# Side-chain recognition between a minibinder and glutathione S-transferase T2

The target was the GST N-terminal domain of Arabidopsis thaliana glutathione S-transferase T2: MKLKVYADRMSQPSRAVLIFCKVNEIQFDEILISLGKRQQLSPEFKEINPMGKVPAIVDGRLKLFESHAILIYLSSAYASVV

The starting design was a helical minibinder of 64 residues: QENFSPRGIASGARALAARSKELDDDIVRRIGANAKIRRVFERLAERGDEASKKFLARIERVTQ

Modelled complex:
């Protein structure tokens, strides 16, 4: 299973998660959720985050949202935060 | 910077504790081994946050 990051780079919380992954060399698939196209409101994305907000992640069976929760998880599960 | 502010970390910790049943024991163990993060949960529990109390109990079970 590969970490998936659902994000829109126009979103500061999304950029924080994307940057964290890149700086710490965490492997992930970036999946664009276009806020401009209102994709965060789609039924498909609502299955991952019922609140319809980015960023969100899927890691195996874990579906996690809220950027601070995501960062705590990633720092504990994948990387030594320097 | 905002993602590691005291308020942001506390909010994230509560959200993570609320979803803790979805975490593998190995991940819970790693979270509990991070002294700075563990203390955030301890402070939340001292203030009465029920999810944080339950999460700390799980950390203790998986760490022993």
């Amino acid at each position: 299973m590969k970490l998936k990051v659902y994000a829109d780079r126009m979103s500061q919380p999304s950029r924080a998660v994307l940057i964290f992954c890149k700086v710490n060399e965490i492997q992930f698939d970036e999946i664009l959720i276009s806020l401009g196209k209102r994709q965060q409101l789609s039924p498909e994305f609502k299955e991952i985050n019922p609140m319809g907000k980015v960023p969100a992640i899927v890691d195996g069976r874990l579906k996690l949202f809220e950027s601070h929760a995501i960062l705590i998880y990633l720092s504990s599960a994948y990387a030594s935060v320097v | 910077q905002e993602n590691f502010s005291p308020r942001g970390i506390a909010s994230g910790a509560r959200a993570l504790a609320a979803r803790s049943k979805e975490l593998d024991d190995d991940i819970v163990r790693r979270i509990g081994a991070n002294a700075k993060i563990r203390r955030v949960f301890e402070r939340l529990a001292e203030r009465g946050d029920e999810a944080s109390k339950k999460f700390l109990a799980r950390i203790e079970r998986v760490t022993q």

The site joined a target strand, carrying L62, K63 and L64, to a target helix presenting H68, A69, L71, I72, Y73, S76 and A77. The acidic target residues D59 and E66 bordered this largely nonpolar surface.

All structures were modeled, and every effect on binding is an estimate that no experiment has tested. Each variant was made from, and compared with, the best design so far, called the incumbent. Residues belong to the binder unless assigned to the target.

## The first helix and the nonpolar patch

The first variant carried I9L, in the first helix, where isoleucine had only grazed target H68 and I72. It came out ahead in the prediction and became the incumbent. L9 rested against target I72, and E2 gained contact with target H68. Leucine branches farther from the backbone than isoleucine, which probably suited both the helix and the approach to the target.

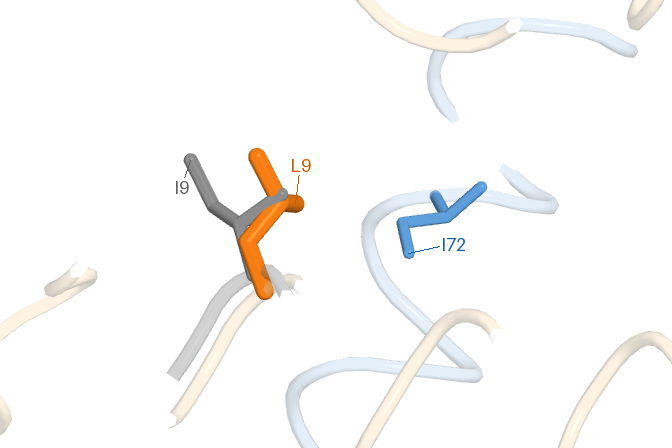
I9L beside target I72, with the old side chain gray, the new one orange and target residues blue. Here and below, any dashes link polar atoms that lie close in one sampled model; the text counts only contacts that most of the models share.

A13Y was paired with R30F. A13 had brushed target I72, while R30, in the second helix, lay against target S76 and hydrogen-bonded to the backbone of target A77. By the model, this variant was far less likely to bind, and it had no reliable placement. Tyrosine may have crowded the interface, and phenylalanine could not supply arginine's hydrogen bond.

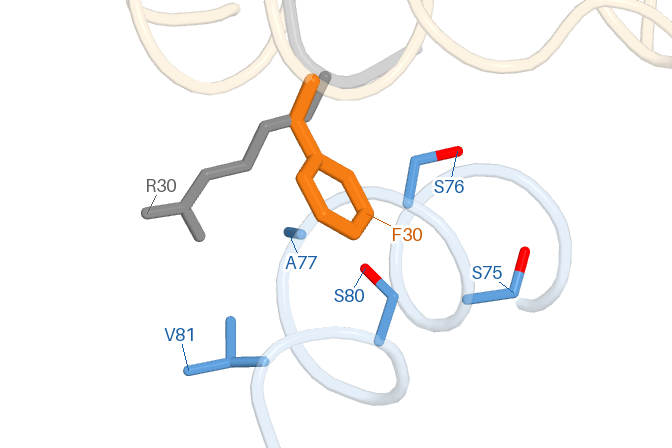
R30F near target S76 and A77, with the variant overlaid on the incumbent's pose.

L16I and L23E altered two leucines: L16 in the first helix touched target L64 and I72, and L23 in the following loop touched target L62 and Y73. The pair fell far behind in the prediction, leaving the complex uncertain. A carboxylate on a nonpolar patch was a plausible cause, although isoleucine's different shape could also have mattered.

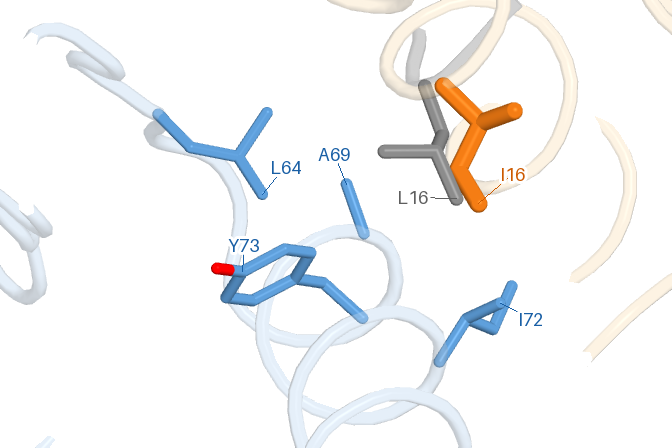
L16I among target L64, A69, I72 and Y73, with the variant superposed on the incumbent's pose.

Another variant combined A13F, at the alanine skimming target I72, with L16G, at the leucine spanning target L64 and I72. The model rated it much less likely to bind and gave no dependable arrangement. Glycine probably left a gap and loosened the helix, while the ring at position 13 may have lacked room.

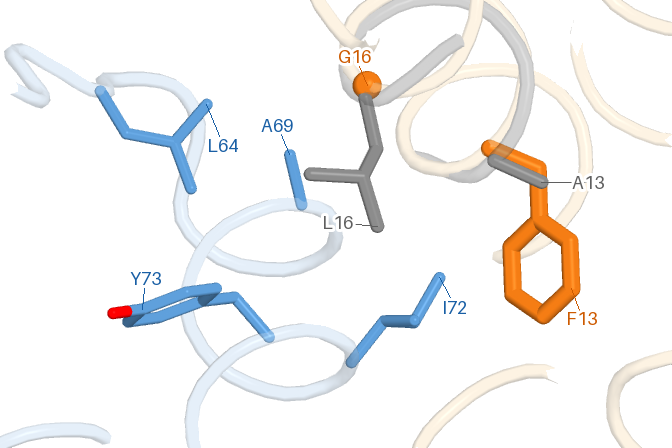
L16G and A13F near target L64 and I72, with the variant overlaid on the incumbent's pose.

## The strand edge and the loops

R19F replaced a first-helix arginine that lay along target L64 and hydrogen-bonded to the backbone of target K63. This change alone put the design far behind in the prediction. No convincing complex emerged, which suggested that the strand edge needed a long, flexible hydrogen-bond donor, a role that a nonpolar ring cannot fill.

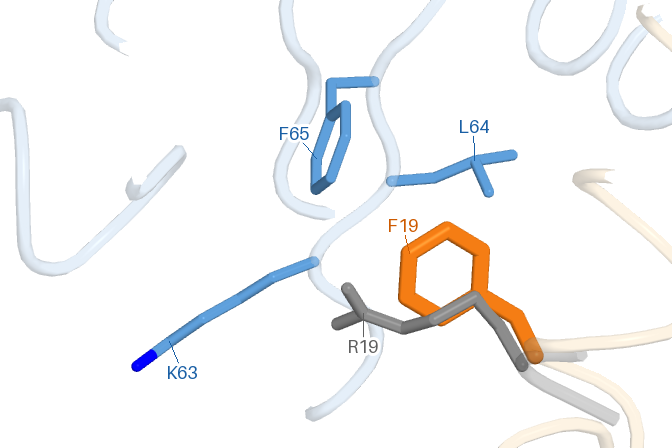
R19F beside target K63, L64 and F65.

F4I came with I27N. F4, in the N-terminal loop, had covered target H68 and L71, and I27, in the second helix, had met target Y73 and A77. Binding was far less likely, by the model, and the binder's position was unresolved. Both changes reduced the nonpolar surface available, and either could have been responsible.

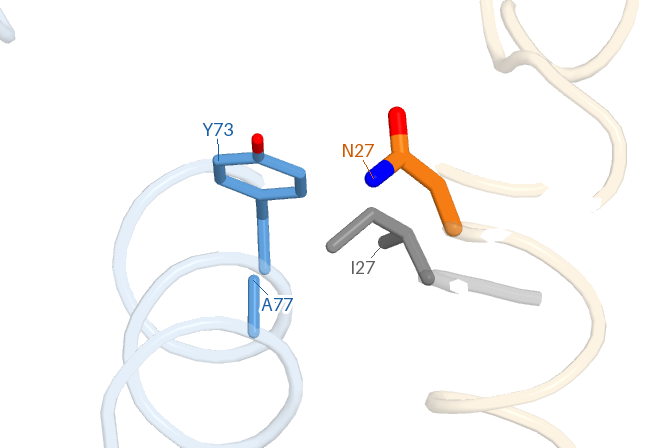
I27N beside target Y73 and A77.

F4I was next combined with G8Y, changing the ring on target H68 and L71 along with a first-helix glycine that scarcely reached target H68. The variant came out behind in the prediction. It had no trustworthy pose, so contacts could not explain why the loss was smaller than in the preceding variant.

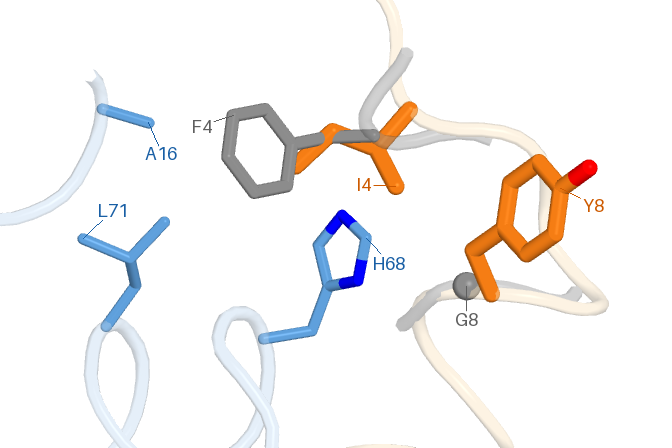
F4I and G8Y with target A16, H68 and L71.

The same F4I change also accompanied D24E, at a loop aspartate that formed a salt bridge with target R61. The prediction placed this variant far behind, again without a settled complex. Glutamate kept the charge, but its extra length may have disturbed the pairing. F4I was common to these three setbacks, yet was never examined alone.

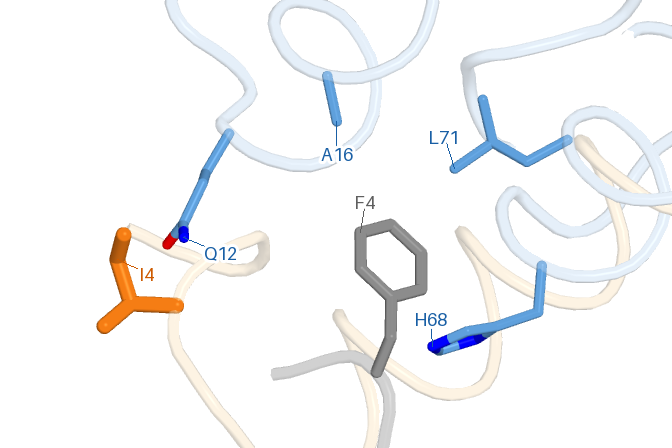
F4I near target Q12, A16, H68 and L71, with the variant overlaid on the incumbent's pose.

E2Q and F4V both lay in the N-terminal loop. E2 had touched and hydrogen-bonded to target H68 while sitting near the like charge of target E66; F4 had contacted target H68 and L71. The variant was more likely to bind, by the model, and both changes were kept. Q2 made no lasting contact, and V4 retained only target H68. Relief of charge repulsion may have outweighed the lost contacts, though neither change was isolated.

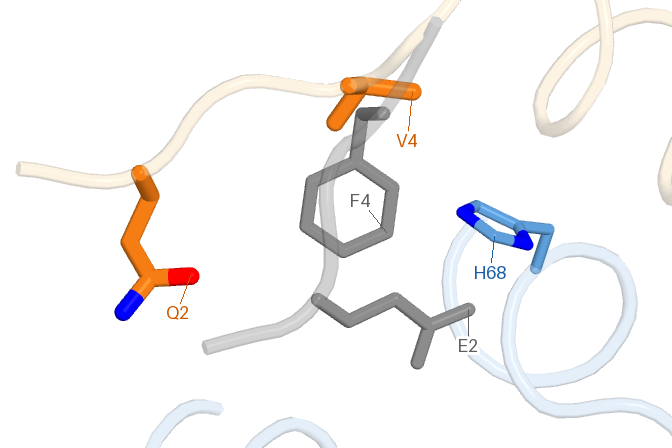
E2Q and F4V near target H68, with the previous binder overlaid on the new pose.

## Around target D59 and Y73

I27Q changed the isoleucine against target Y73 and A77, while T63N changed a fourth-helix residue with no persistent target contact. This variant came out behind in the prediction. Q27 hydrogen-bonded to target Y73 and the backbone of target D59, and N63 stayed unengaged. Nearby, L16 shifted from target I72 to Y73, R30 shifted from target S76 to A77, and E22 gained a hydrogen bond to the backbone of target K63. The new bonds perhaps failed to repay the loss of nonpolar packing.

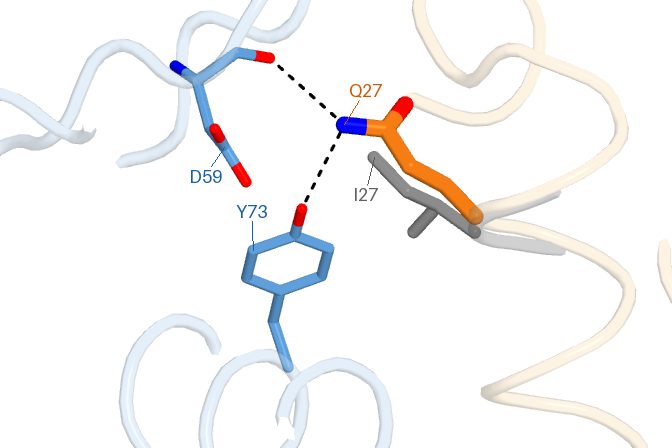
I27Q with target D59 and Y73, the previous binder superposed on the new pose.

Q2L and I27R replaced the unengaged loop glutamine and that same isoleucine on target Y73 and A77. The pair moved ahead in the prediction and was carried forward. L2 settled against target L71, I72 and S75. R27 formed a salt bridge with target D59 and lay against target Y73 and Y78, hydrogen-bonding to both. L16, E22 and R30 shifted as in the preceding variant, so the advantage more probably came from the new leucine packing, arginine's combination of reach and charge, or both.

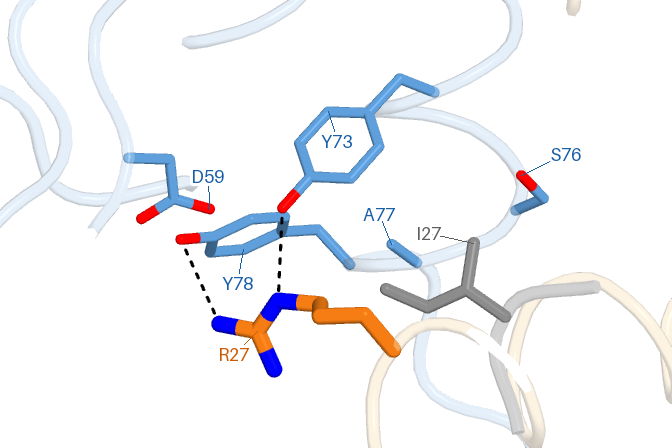
I27R among target D59, Y73, A77 and Y78.

L2F and R27E then altered the leucine on target L71, I72 and S75 and the arginine linking target D59, Y73 and Y78. By the model, the result was much less likely to bind, with no well-defined pose. Glutamate would be expected to repel target D59, although a poor fit of the phenylalanine could not be excluded.

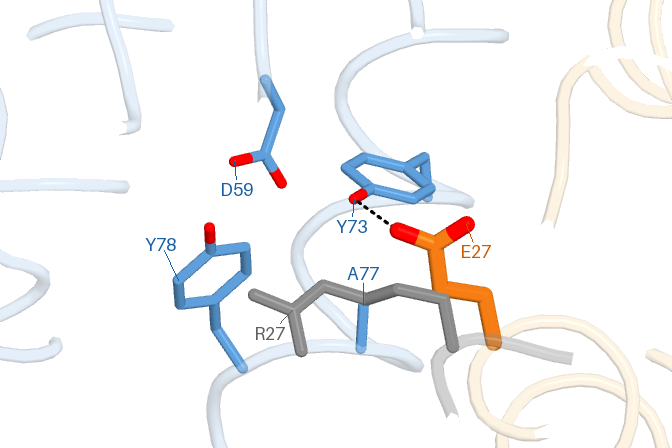
R27E near target D59, Y73 and Y78.

## Along the target helix

V4Y enlarged the loop valine on target H68, and I31M replaced a second-helix isoleucine against target Y73, S76 and A77. The variant finished behind the incumbent in the prediction. Y4 reached target H68, L71 and I72, M31 kept the same partners, and L16 regained target I72. These broader contacts did not explain the decline.

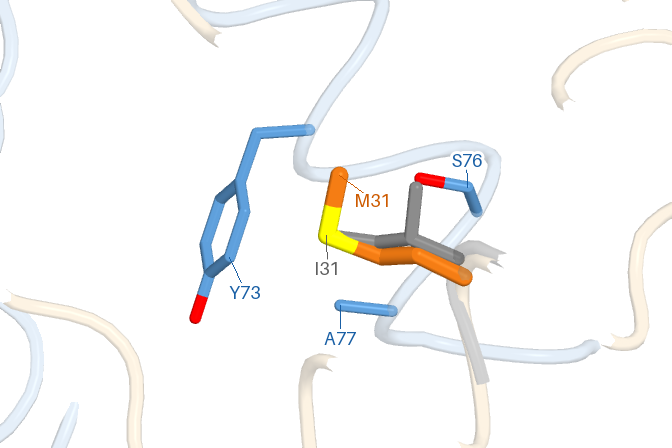
I31M beside target Y73, S76 and A77.

G12V added a side chain where the first helix passed lightly over target H68, A69 and I72. Binding became far less likely, by the model. V12 touched target A69 and Y73, but the binder sat in a different pose. Glycine had probably allowed the helices to approach more closely than a branched side chain would permit.

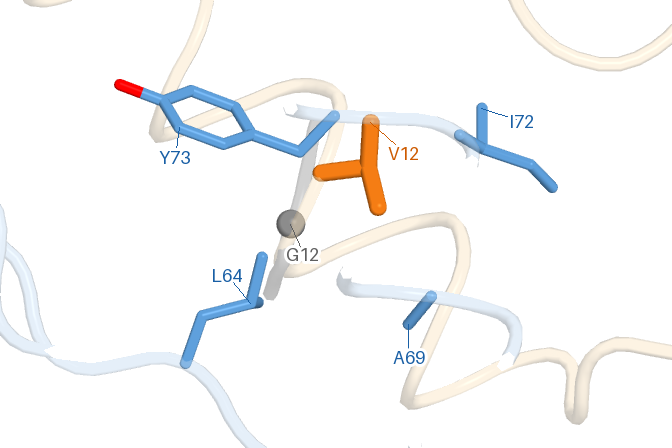
G12V near target A69, I72 and Y73, with the previous binder overlaid on the new pose.

G8E and A15V enlarged two other small first-helix residues. G8 had made glancing contact with target H68 and I72, and A15 with target L64, E66 and A69. This variant came out ahead in the prediction and became the incumbent. E8 lay against target H68, and V15 against target E66 and A69. Both positions apparently had room to spare, though their separate contributions remained unknown.

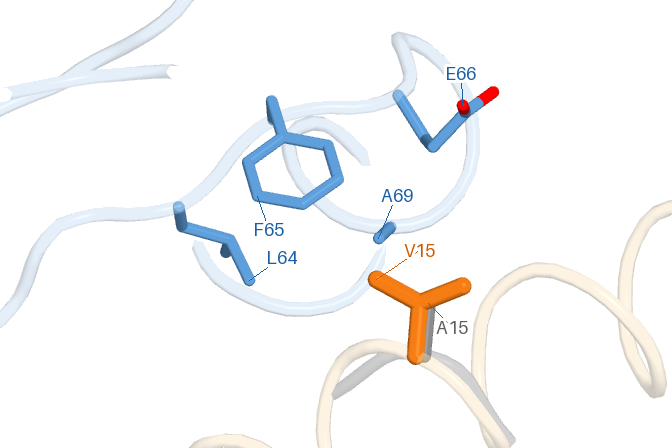
A15V with target L64, F65, E66 and A69.

L2R and I37K put positive charges in place of the loop leucine on target L71, I72 and S75 and a third-helix isoleucine on target I72 and S76. The model judged the variant far less likely to bind. R2 held no stable contact, whereas K37 kept isoleucine's partners and hydrogen-bonded to target S75 and S76. L16 picked up target I72 and R27 reached target A77, but I31 lost target Y73 and N34 lost target S76. Poorer nonpolar cover around target I72 was a likely cost.

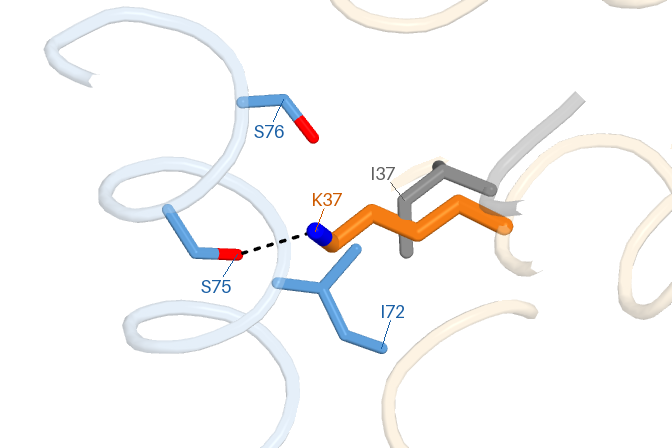
I37K beside target I72, S75 and S76.

L9M and I31N changed the first-helix leucine on target I72 and the second-helix isoleucine on target Y73, S76 and A77. They left the design far behind in the prediction. M9 still touched target I72, while N31 kept only target S76, to which it hydrogen-bonded. Lost packing at position 31 seemed the likelier cause, but methionine may have contributed.

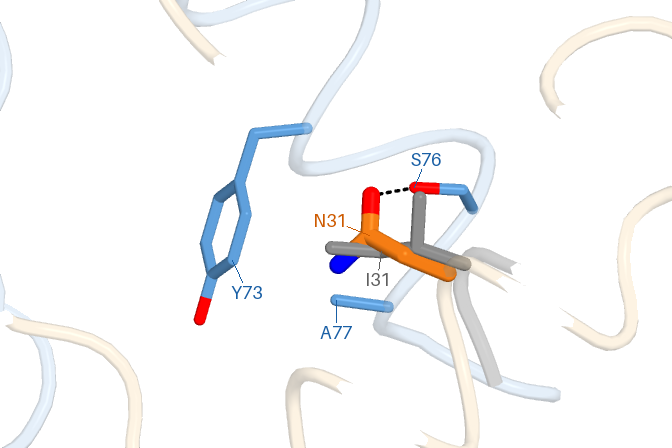
I31N near target Y73, S76 and A77.

## What the surface favored

The best design was the incumbent produced by G8E and A15V. It differed from the start by E2L, F4V, G8E, I9L, A15V and I27R, and was far more likely to bind, by the model, with a confidently predicted interface.

Its sequence was: QLNVSPRELASGARVLAARSKELDDDRVRRIGANAKIRRVFERLAERGDEASKKFLARIERVTQ

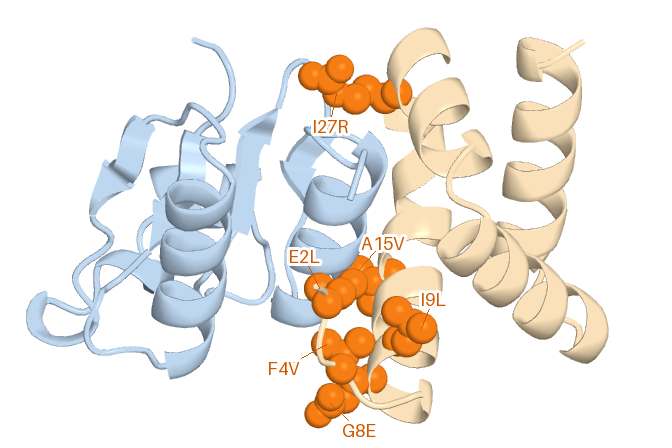
The final complex, with the target pale blue, the binder pale orange and side chains that differ from the start as orange spheres.

The predictions favored aliphatic cover across the site: L2, L9 and I37 around target I72, V15 over target A69, and L16, L23 and I31 along target L62, L64 and Y73. V4 and E8 were accommodated beside target H68. At the margins, the favored design used long, positively charged donors, with R19 reaching the backbone of target K63 and R27 joining target D59, Y73 and Y78.

The predictions disfavored valine in place of G12 and phenylalanine in place of R19, the two setbacks traced to single changes. Paired changes argued more tentatively against aromatic rings at position 13, loss of leucine at 16, acids at 2, 23 or 27, and polar replacements at 31 or 37. Extra contacts or hydrogen bonds alone did not ensure a predicted gain; the favored combination kept the nonpolar center covered and matched the charge at its edge.